The starting design is a nanobody modelled against a DUF5069 domain-containing protein from Nitrospinaceae.

Target: MQVLDLTKEYPRSPKDSMCGLVHIPRMIDKARAFREHKLGEYIFPCPLDKLVLNFMRVDEIEFADKAYALSETAFAEWLEDTLKIKSAAEKEFINRQILGRKPDNEDRLKYFVDIRNRIDPSRTDIITWVGLLDLEEGH

Starting nanobody: QVQLQESGGGLVQAGGSLRLSCAASGNLSSILRVGWYRQAPGKEREFVAAIDIFLGTNYADSVKGRFTISRDNAKNTVYLQMNSLKPEDTAVYYCASVSRGYWGQGTQVTVSS

Predicted complex (target, then binder):
Amino acid sequence: MQVLDLTKEYPRSPKDSMCGLVHIPRMIDKARAFREHKLGEYIFPCPLDKLVLNFMRVDEIEFADKAYALSETAFAEWLEDTLKIKSAAEKEFINRQILGRKPDNEDRLKYFVDIRNRIDPSRTDIITWVGLLDLEEGH
Amino acid sequence: QVQLQESGGGLVQAGGSLRLSCAASGNLSSILRVGWYRQAPGKEREFVAAIDIFLGTNYADSVKGRFTISRDNAKNTVYLQMNSLKPEDTAVYYCASVSRGYWGQGTQVTVSS
């Protein structure tokens, strides 16, 4: 299995999904890189990763062990089984929480707007953290 | 375009301390993540520490508990406080934002025994 070197390349978009749950492909990239000391400046688990881990009832150690040990196909099989008890509505709810997460106070909004404007001030349509990550990473 | 410039390197005795600075020529708050890397002679460059805009941090095992990364967005600067230095910490230290492709030119740290 190839481990992406996040000191050189971007992880997958936070909007990518696996087994009906967003963010998972990105978390796999970061978790694998964490295990091989290739995480660089990325943080695992970050706040968005924690939302997913909490939903799955899986801690970051177990997630990283599975991501590192398994191929993408085998990981998807494990993930399907892990999410077996979750309804489609529950997955959609958490997906909306992740995809819709915004700055939640004036200081965070100021930082958000500063970052966006430094990259592309015309993109006033970007109002969520996942949108900002995609903008920064060119997704 | 943002440029990153390291300073604060030097010669220090084992057990001593040193603080590195990384100044951004643009607005540091426009950079979500900044990291420190180091490269010793004859070795590959390795990750040291990272900090994001929300002050989340990540450290290499070899420096955890001895080094502290911080950022002051108002001063447009990231810091690496290095305590309890060992000869094994001798390297050129770089600050970077890999996702943005920004790298500093490096500052030498030499720890003598």
């Amino acid at each position: 299995m190839q481990v992406l070197d996040l000191t050189k390349e971007y992880p997958r978009s936070p909007k990518d999904s696996m087994c009906g749950l967003v963010h998972i492909p990105r978390m796999i990239d970061k978790a694998r890189a964490f295990r091989e000391h290739k995480l660089g400046e990325y943080i695992f688990p970050c706040p968005l990763d924690k939302l997913v881990l909490n939903f799955m009832r899986v801690d970051e150690i177990e997630f990283a062990d599975k991501a590192y040990a398994l191929s993408e196909t085998a990981f998807a099989e494990w993930l399907e089984d892990t999410l077996k008890i979750k309804s489609a509505a529950e997955k959609e709810f958490i997906n909306r929480q992740i995809l819709g997460r915004k700055p939640d106070n004036e200081d965070r909004l100021k930082y958000f707007v500063d970052i966006r404007n430094r990259i592309d001030p015309s993109r006033t349509d970007i109002i969520t953290w996942v949108g900002l990550l995609d903008l920064e990473e060119g997704h | 375009q943002v440029q990153l410039q390291e300073s604060g390197g030097g010669l220090v005795q084992a057990g001593g301390s040193l603080r590195l600075s990384c100044a951004a020529s643009g607005n540091l708050s426009s950079i979500l993540r900044v990291g420190w890397y180091r490269q010793a002679p004859g070795k590959e460059r390795e990750f040291v520490a990272a900090i994001d805009i929300f002050l989340g941090t990540n450290y290499a095992d070899s420096v955890k508990g001895r080094f502290t990364i911080s950022r002051d967005n108002a001063k447009n600067t990231v810091y690496l406080q290095m305590n309890s230095l060992k000869p094994e910490d001798t390297a050129v230290y770089y600050c970077a934002s890999v996702s943005r492709g920004y790298w500093g030119q490096g500052t030498q740290v030499t720890v003598s025994s």

Numbering is sequential along each chain, not by an antibody scheme. All structures and effects here are computed, not measured in experiments.

The nanobody spans a loop and several helices. Its Tyr37, Phe47, Ala50, Asp52 and Val98 meet the target's Gly40–Ile43 loop, with Tyr37 and the Val98 backbone hydrogen-bonding to Glu41. In CDR1, Arg33 forms salt bridges with target Glu136 and Glu137, while in CDR2, Ile53 and Phe54 rest against target Tyr111 and Trp129. Each mutant is built on, and compared with, the current lead.

Is Asn27Ser/Ser29Thr tolerated without loss of predicted affinity?

Result: Yes, it is about unchanged. In CDR1, Ser27 gives up a faint contact with target Asp114 and Arg118, while Thr29 settles against Arg118 and Ile119. The added contact brings no clear benefit, and the starting design stays.

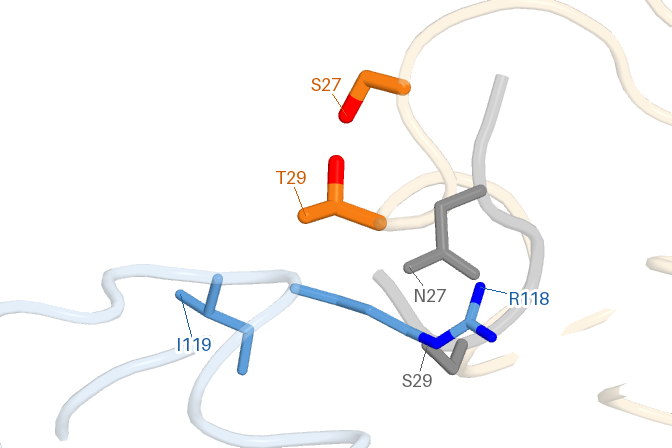
Asn27Ser/Ser29Thr near target Arg118 and Ile119, the old binder overlaid on the new pose, with old side chains gray, new ones orange and target residues blue. Dashes in these pictures mark polar contacts in a single prediction; some don't hold up in repeat predictions, and the text doesn't count them.

Briefly: Asn58Leu and binding?

Result: Predicted to impair it. This CDR2 asparagine only grazes target Leu39, Gly40, Tyr42 and Ile43, yet the mutant cannot be placed reliably. A polar amide may suit the loop's backbone better than leucine does.

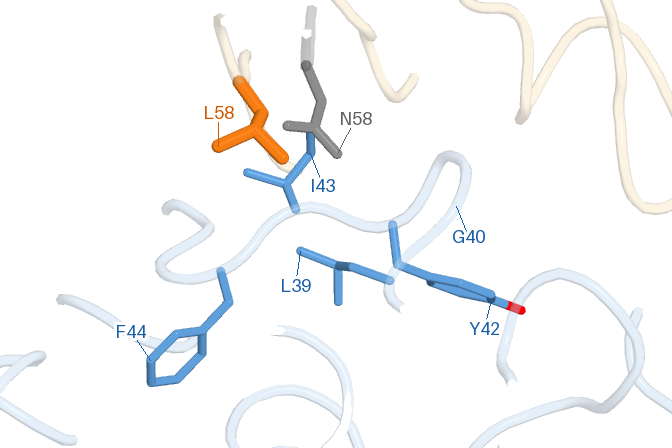
Asn58Leu beside target Leu39, Gly40, Tyr42, Ile43 and Phe44.

Could you say whether Arg33His/Gly56Pro/Asn58Gln is likely to hurt the interaction?

Result: Yes, it likely hurts badly. No dependable pose emerges. Histidine is shorter than Arg33 and mostly uncharged, so it probably cannot keep the salt bridges to target Glu136 and Glu137. The two CDR2 swaps, both at lightly touching positions, may share the blame.

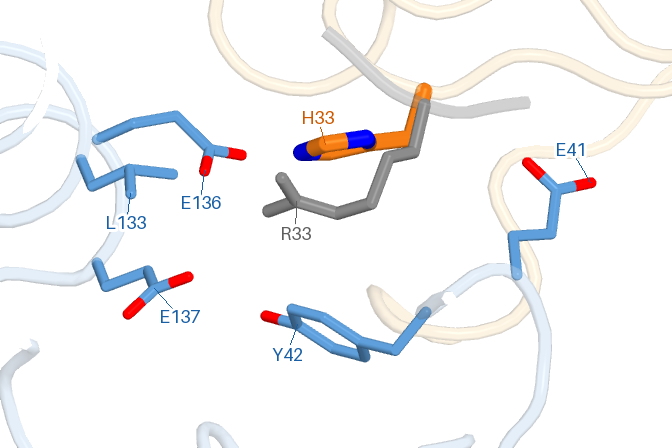
Arg33His with target Glu41, Tyr42, Glu136 and Glu137.

Is Ala96Ile/Ser99Asp tolerated without loss of affinity?

Result: No, predicted affinity falls sharply. Both original CDR3 residues skim target Glu41, and the mutant's placement is uncertain. Extra bulk at 96 or a negative charge near that glutamate could be responsible.

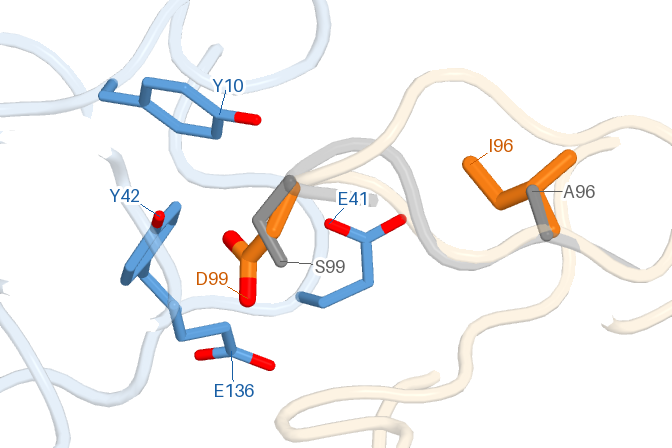
Ala96Ile/Ser99Asp laid onto the earlier pose, near target Tyr10, Glu41, Tyr42 and Glu136.

Briefly: Arg100Asn and binding?

Result: Predicted to improve it greatly. Arg100 in CDR3 hardly reaches target Tyr10 and Glu136, whereas Asn100 hydrogen-bonds to target Arg118. CDR1 engages further too: Ser29 meets target Tyr111, and the Ser30 backbone bonds to Arg118. A small neutral amide plausibly suits that arginine better than another positive charge. This becomes the current lead.

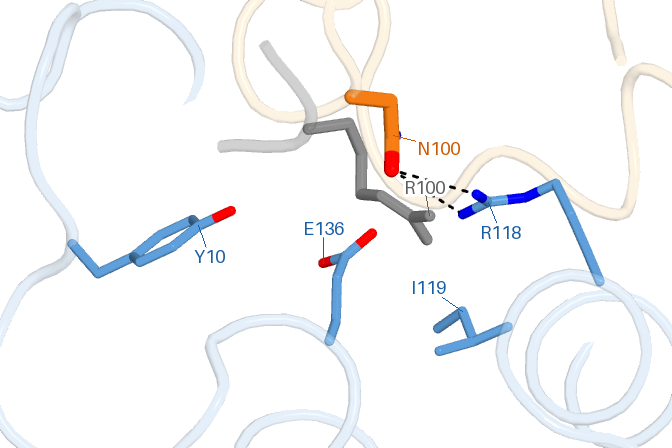
Arg100Asn with target Tyr10, Arg118, Ile119 and Glu136.

Is Val34Leu likely to hurt the interaction?

Result: No, it probably stays about the same. Either hydrophobic residue at this CDR1 position only brushes target Glu41. Binder Ser29 gains a hydrogen bond to target Lys110, but the swap is not kept.

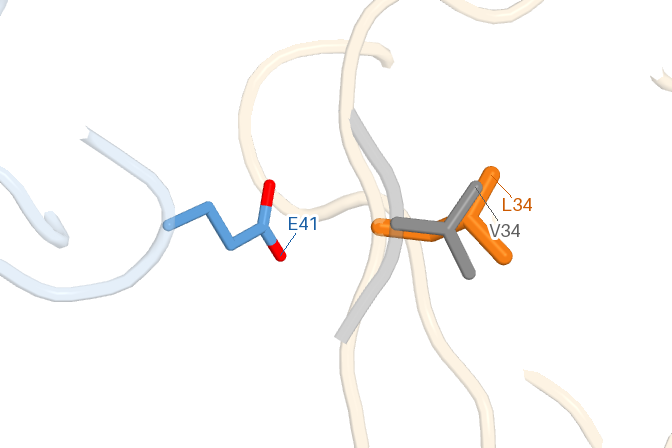
Val34Leu near target Glu41.

Is Arg33Asn/Gly35Pro/Asp52Gln tolerated without loss of affinity?

Result: No, a large loss is predicted. The mutant has no trustworthy pose. Asn33 lacks the charge to pair with the target's glutamates, and proline at 35 could distort the nanobody's strand. Neither effect can be separated from replacing Asp52, which lies near target Ile43.

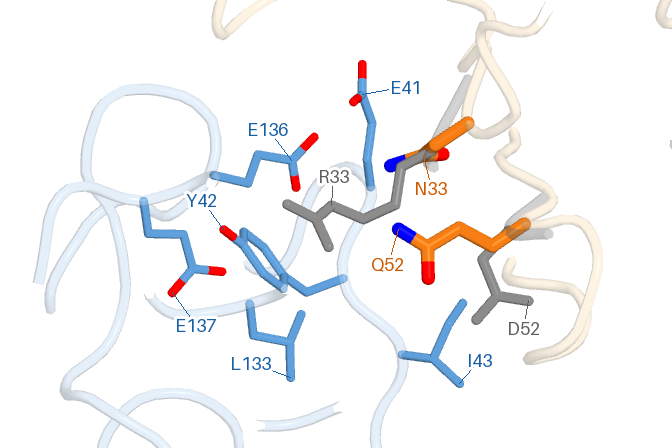
Arg33Asn/Asp52Gln laid onto the earlier pose, near target Glu41, Ile43, Glu136 and Glu137.

Briefly: Ser30Gly/Ile53Tyr/Tyr102Lys and binding?

Result: Predicted to impair it severely. Tyr53 does extend beyond target Tyr111 to Trp129 and Leu133, bonding to the Trp129 backbone. However, Gly30 loses serine's hold on target Asp114 and Arg118, Lys102 makes no lasting contact, and binder Tyr37 no longer lies against target Glu41. These losses may outweigh the gains.

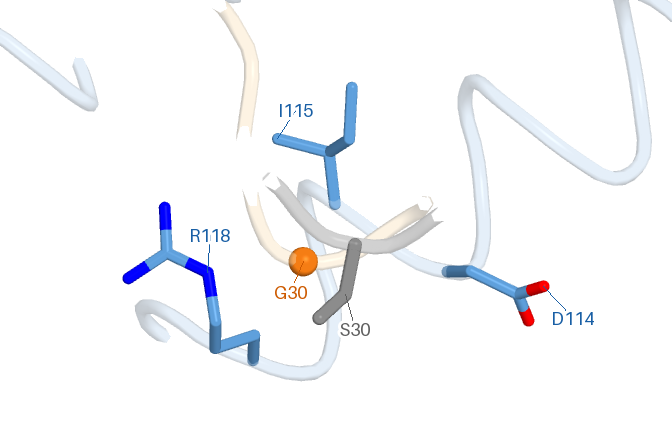
Ser30Gly beside target Asp114, Ile115 and Arg118.

Would Ile53Tyr/Asn58Val/Ser97Arg be expected to hurt the interaction?

Result: Yes, and considerably. The model cannot settle on a pose. In the current lead, Asn58 hydrogen-bonds to the backbone of target Gly40, which valine's side chain cannot do. Larger residues at 53, beside target Tyr111, and 97, near target Glu41, may also contribute.

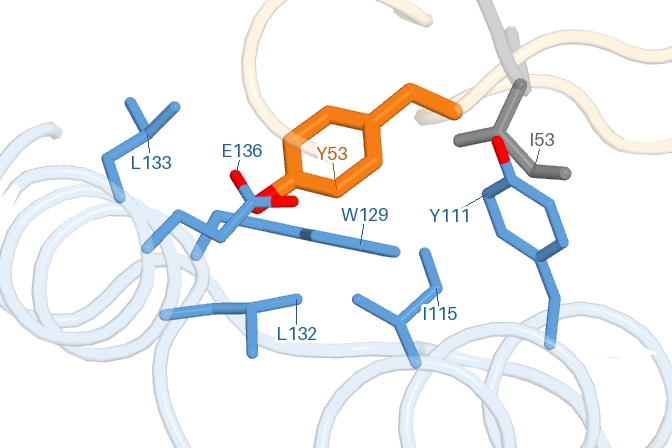
Ile53Tyr with target Tyr111, Ile115, Trp129 and Leu133.

Is Ile53Leu/Val98Trp tolerated without loss of affinity?

Result: Yes, and predicted affinity even improves. Leu53 keeps the contact with target Tyr111. Trp98 preserves the backbone bond to target Glu41 and spreads its ring across the Thr7–Tyr10 loop. Covering that loop is a plausible source of the gain, though neither swap is tested alone. Both enter the current lead.

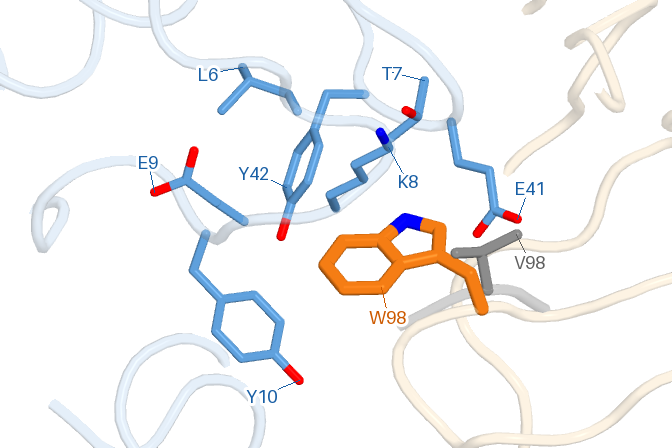
Val98Trp with target Thr7, Lys8, Glu9, Tyr10 and Glu41.

Briefly: Leu32Tyr/Phe54Trp/Asn58Gln and binding?

Result: Predicted to impair it greatly. No reliable complex is found. In the current lead, Leu32 sits against target Ile115, Phe54 against Arg108 and Trp129, and Asn58 bonds to Gly40. Every replacement is larger, so crowding is a possible cause.

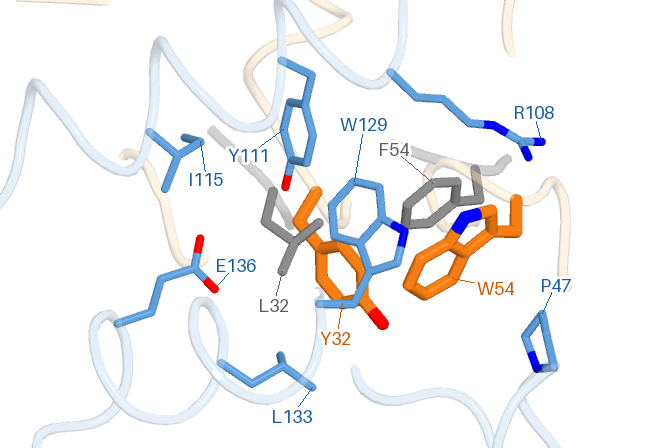
Leu32Tyr/Phe54Trp with target Arg108, Tyr111, Ile115 and Trp129.

Is Asn100Glu/Tyr102Gln likely to hurt the interaction?

Result: Yes, it likely hurts a great deal. Glu100 turns the hydrogen bond with target Arg118 into a salt bridge, but Gln102 loses tyrosine's faint touch there, and binder Ser99 loses its backbone bond to target Tyr10. These contacts do not readily explain so large a drop.

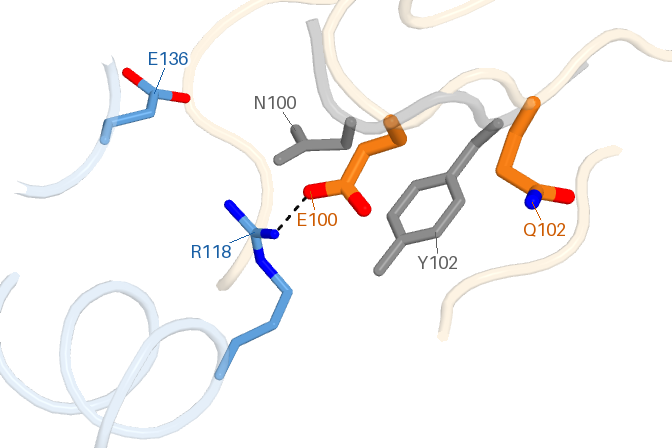
Asn100Glu/Tyr102Gln near target Arg118 and Glu136.

Is Val34Leu/Trp98Val/Ser99Leu tolerated without loss of affinity?

Result: Yes, and a gain is predicted. Val98 gives up most of tryptophan's reach but keeps the backbone bond to target Glu41. Leu99 now covers target Thr7–Tyr10 and also touches Tyr42, while Leu34 remains peripheral. Several hydrogen bonds disappear, including binder Asn100 to target Arg118, so the loop may simply be better covered from position 99. All three swaps go into the current lead.

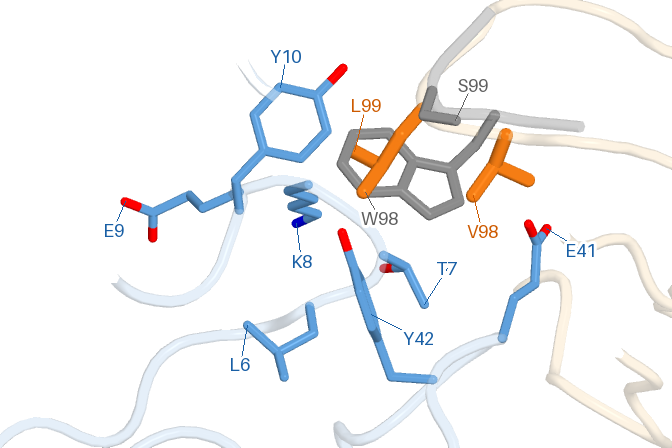
Trp98Val/Ser99Leu with target Thr7, Lys8, Glu9, Tyr10, Glu41 and Tyr42.

Briefly: Ser29Val/Asn58Thr and binding?

Result: Predicted to impair it heavily. Ser29's hydrogen bond to target Asp114 and Asn58's to Gly40 both vanish. The nanobody shifts, putting Val29 against target Arg118 and Ile119 and Thr58 against Ile43, while binder Asn27 and Ser30 also let go of target Asp114. The new surface contacts apparently cannot replace these polar anchors.

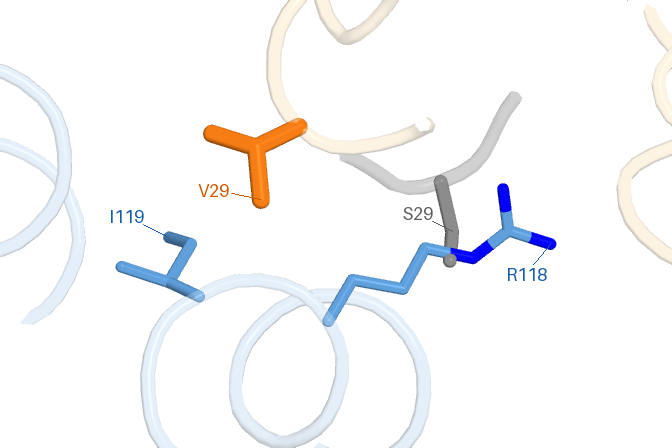
Ser29Val near target Arg118 and Ile119, with the old binder overlaid on the new pose.

Could you say whether Leu34Arg/Ala50Lys is likely to hurt the interaction?

Result: Yes, a large loss is expected. Lys50 in CDR2 adds hydrogen bonds to the backbone of target Gly40 and Tyr42, while Arg34 still only skims Glu41. The pose moves, and binder Asn27 and Ser29 lose their bonds to target Asp114. Long, charged side chains may be hard to accommodate at either position.

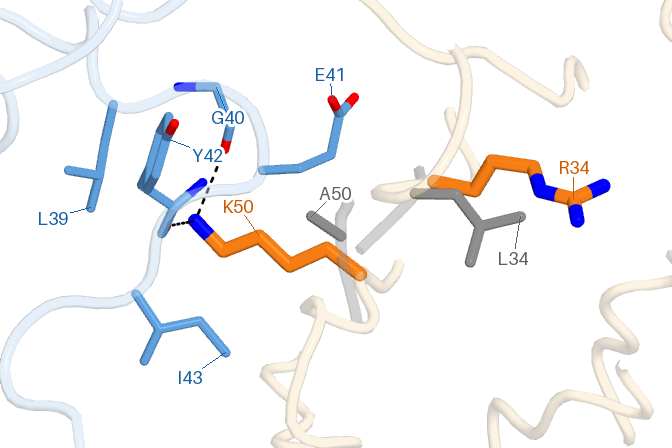
Leu34Arg/Ala50Lys beside target Gly40, Glu41 and Tyr42.

Is Leu34Asp tolerated without loss of affinity?

Result: No, predicted affinity drops steeply. Asp34 has as little contact with target Glu41 as leucine does, yet the pose shifts and CDR1 loses contacts with target Tyr111 and Asp114. This position usually faces into a nanobody's core, so a charge may disturb CDR1 from within. That would fit the results with valine, leucine and arginine too.

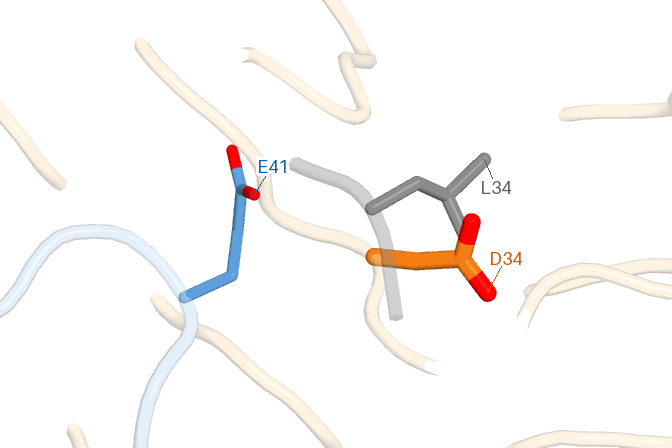
Leu34Asp near target Glu41.

Briefly: Leu53Ile/Leu99Arg and binding?

Result: Predicted to impair it greatly. Ile53 still meets target Tyr111, though neighboring Phe54 loses target Arg108. Arg99 hydrogen-bonds to the backbone of target Leu6 and Glu9, but of leucine's broad footprint it keeps close packing only with Tyr10. The lost coverage is a likely cause, although the swaps are not separated.

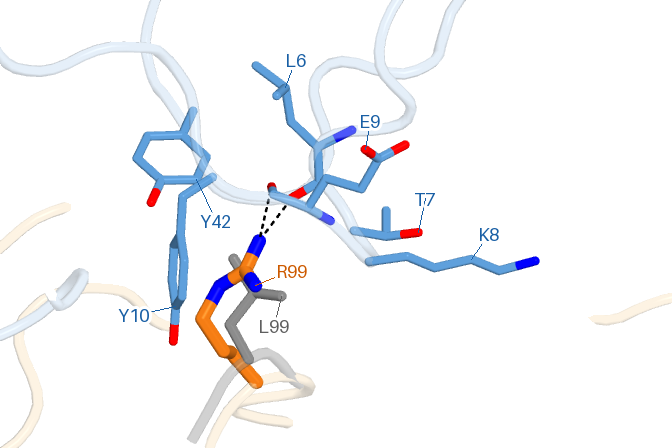
Leu99Arg with target Leu6, Thr7, Lys8, Glu9, Tyr10 and Tyr42.

The best design overall carries Val34Leu/Ile53Leu/Ser99Leu/Arg100Asn, with position 98 back at valine. Its interface is confidently modelled, and it is predicted to bind far better than the start.

Final nanobody: QVQLQESGGGLVQAGGSLRLSCAASGNLSSILRLGWYRQAPGKEREFVAAIDLFLGTNYADSVKGRFTISRDNAKNTVYLQMNSLKPEDTAVYYCASVLNGYWGQGTQVTVSS

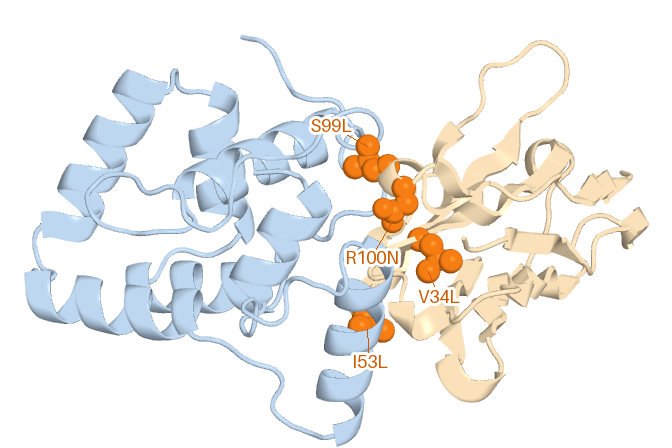
The whole final complex, with the target pale blue, the binder pale orange and side chains that differ from the start as orange spheres.

So what does this target want? Around its Gly40–Ile43 loop, the predictions favor keeping the binder's Tyr37, Phe47, Ala50, Asp52 and Asn58, along with the backbone bond from position 98 to target Glu41. Its Thr7–Tyr10 loop suits hydrophobic cover from CDR3, best supplied here by Leu99 beside Val98.

Along the helices, the favored binder offers small polar residues at 27, 29 and 30 to target Asp114 and Arg118, and Arg33 to target Glu136. It sets Leu32, Leu53 and Phe54 against target Ile115, Tyr111 and Trp129, respectively. Asparagine in place of arginine at 100 gives the clearest single gain, although its bond to target Arg118 does not persist.

The predictions argue against a charge at binder position 34 and against replacing Asn58. More tentatively, since these swaps come only in combinations, they disfavor losing Arg33 or Tyr102, charging position 99, and placing larger aromatics at 32, 53 or 54. A new hydrogen bond or salt bridge is no assurance of a better design, particularly when existing contacts are lost along the way.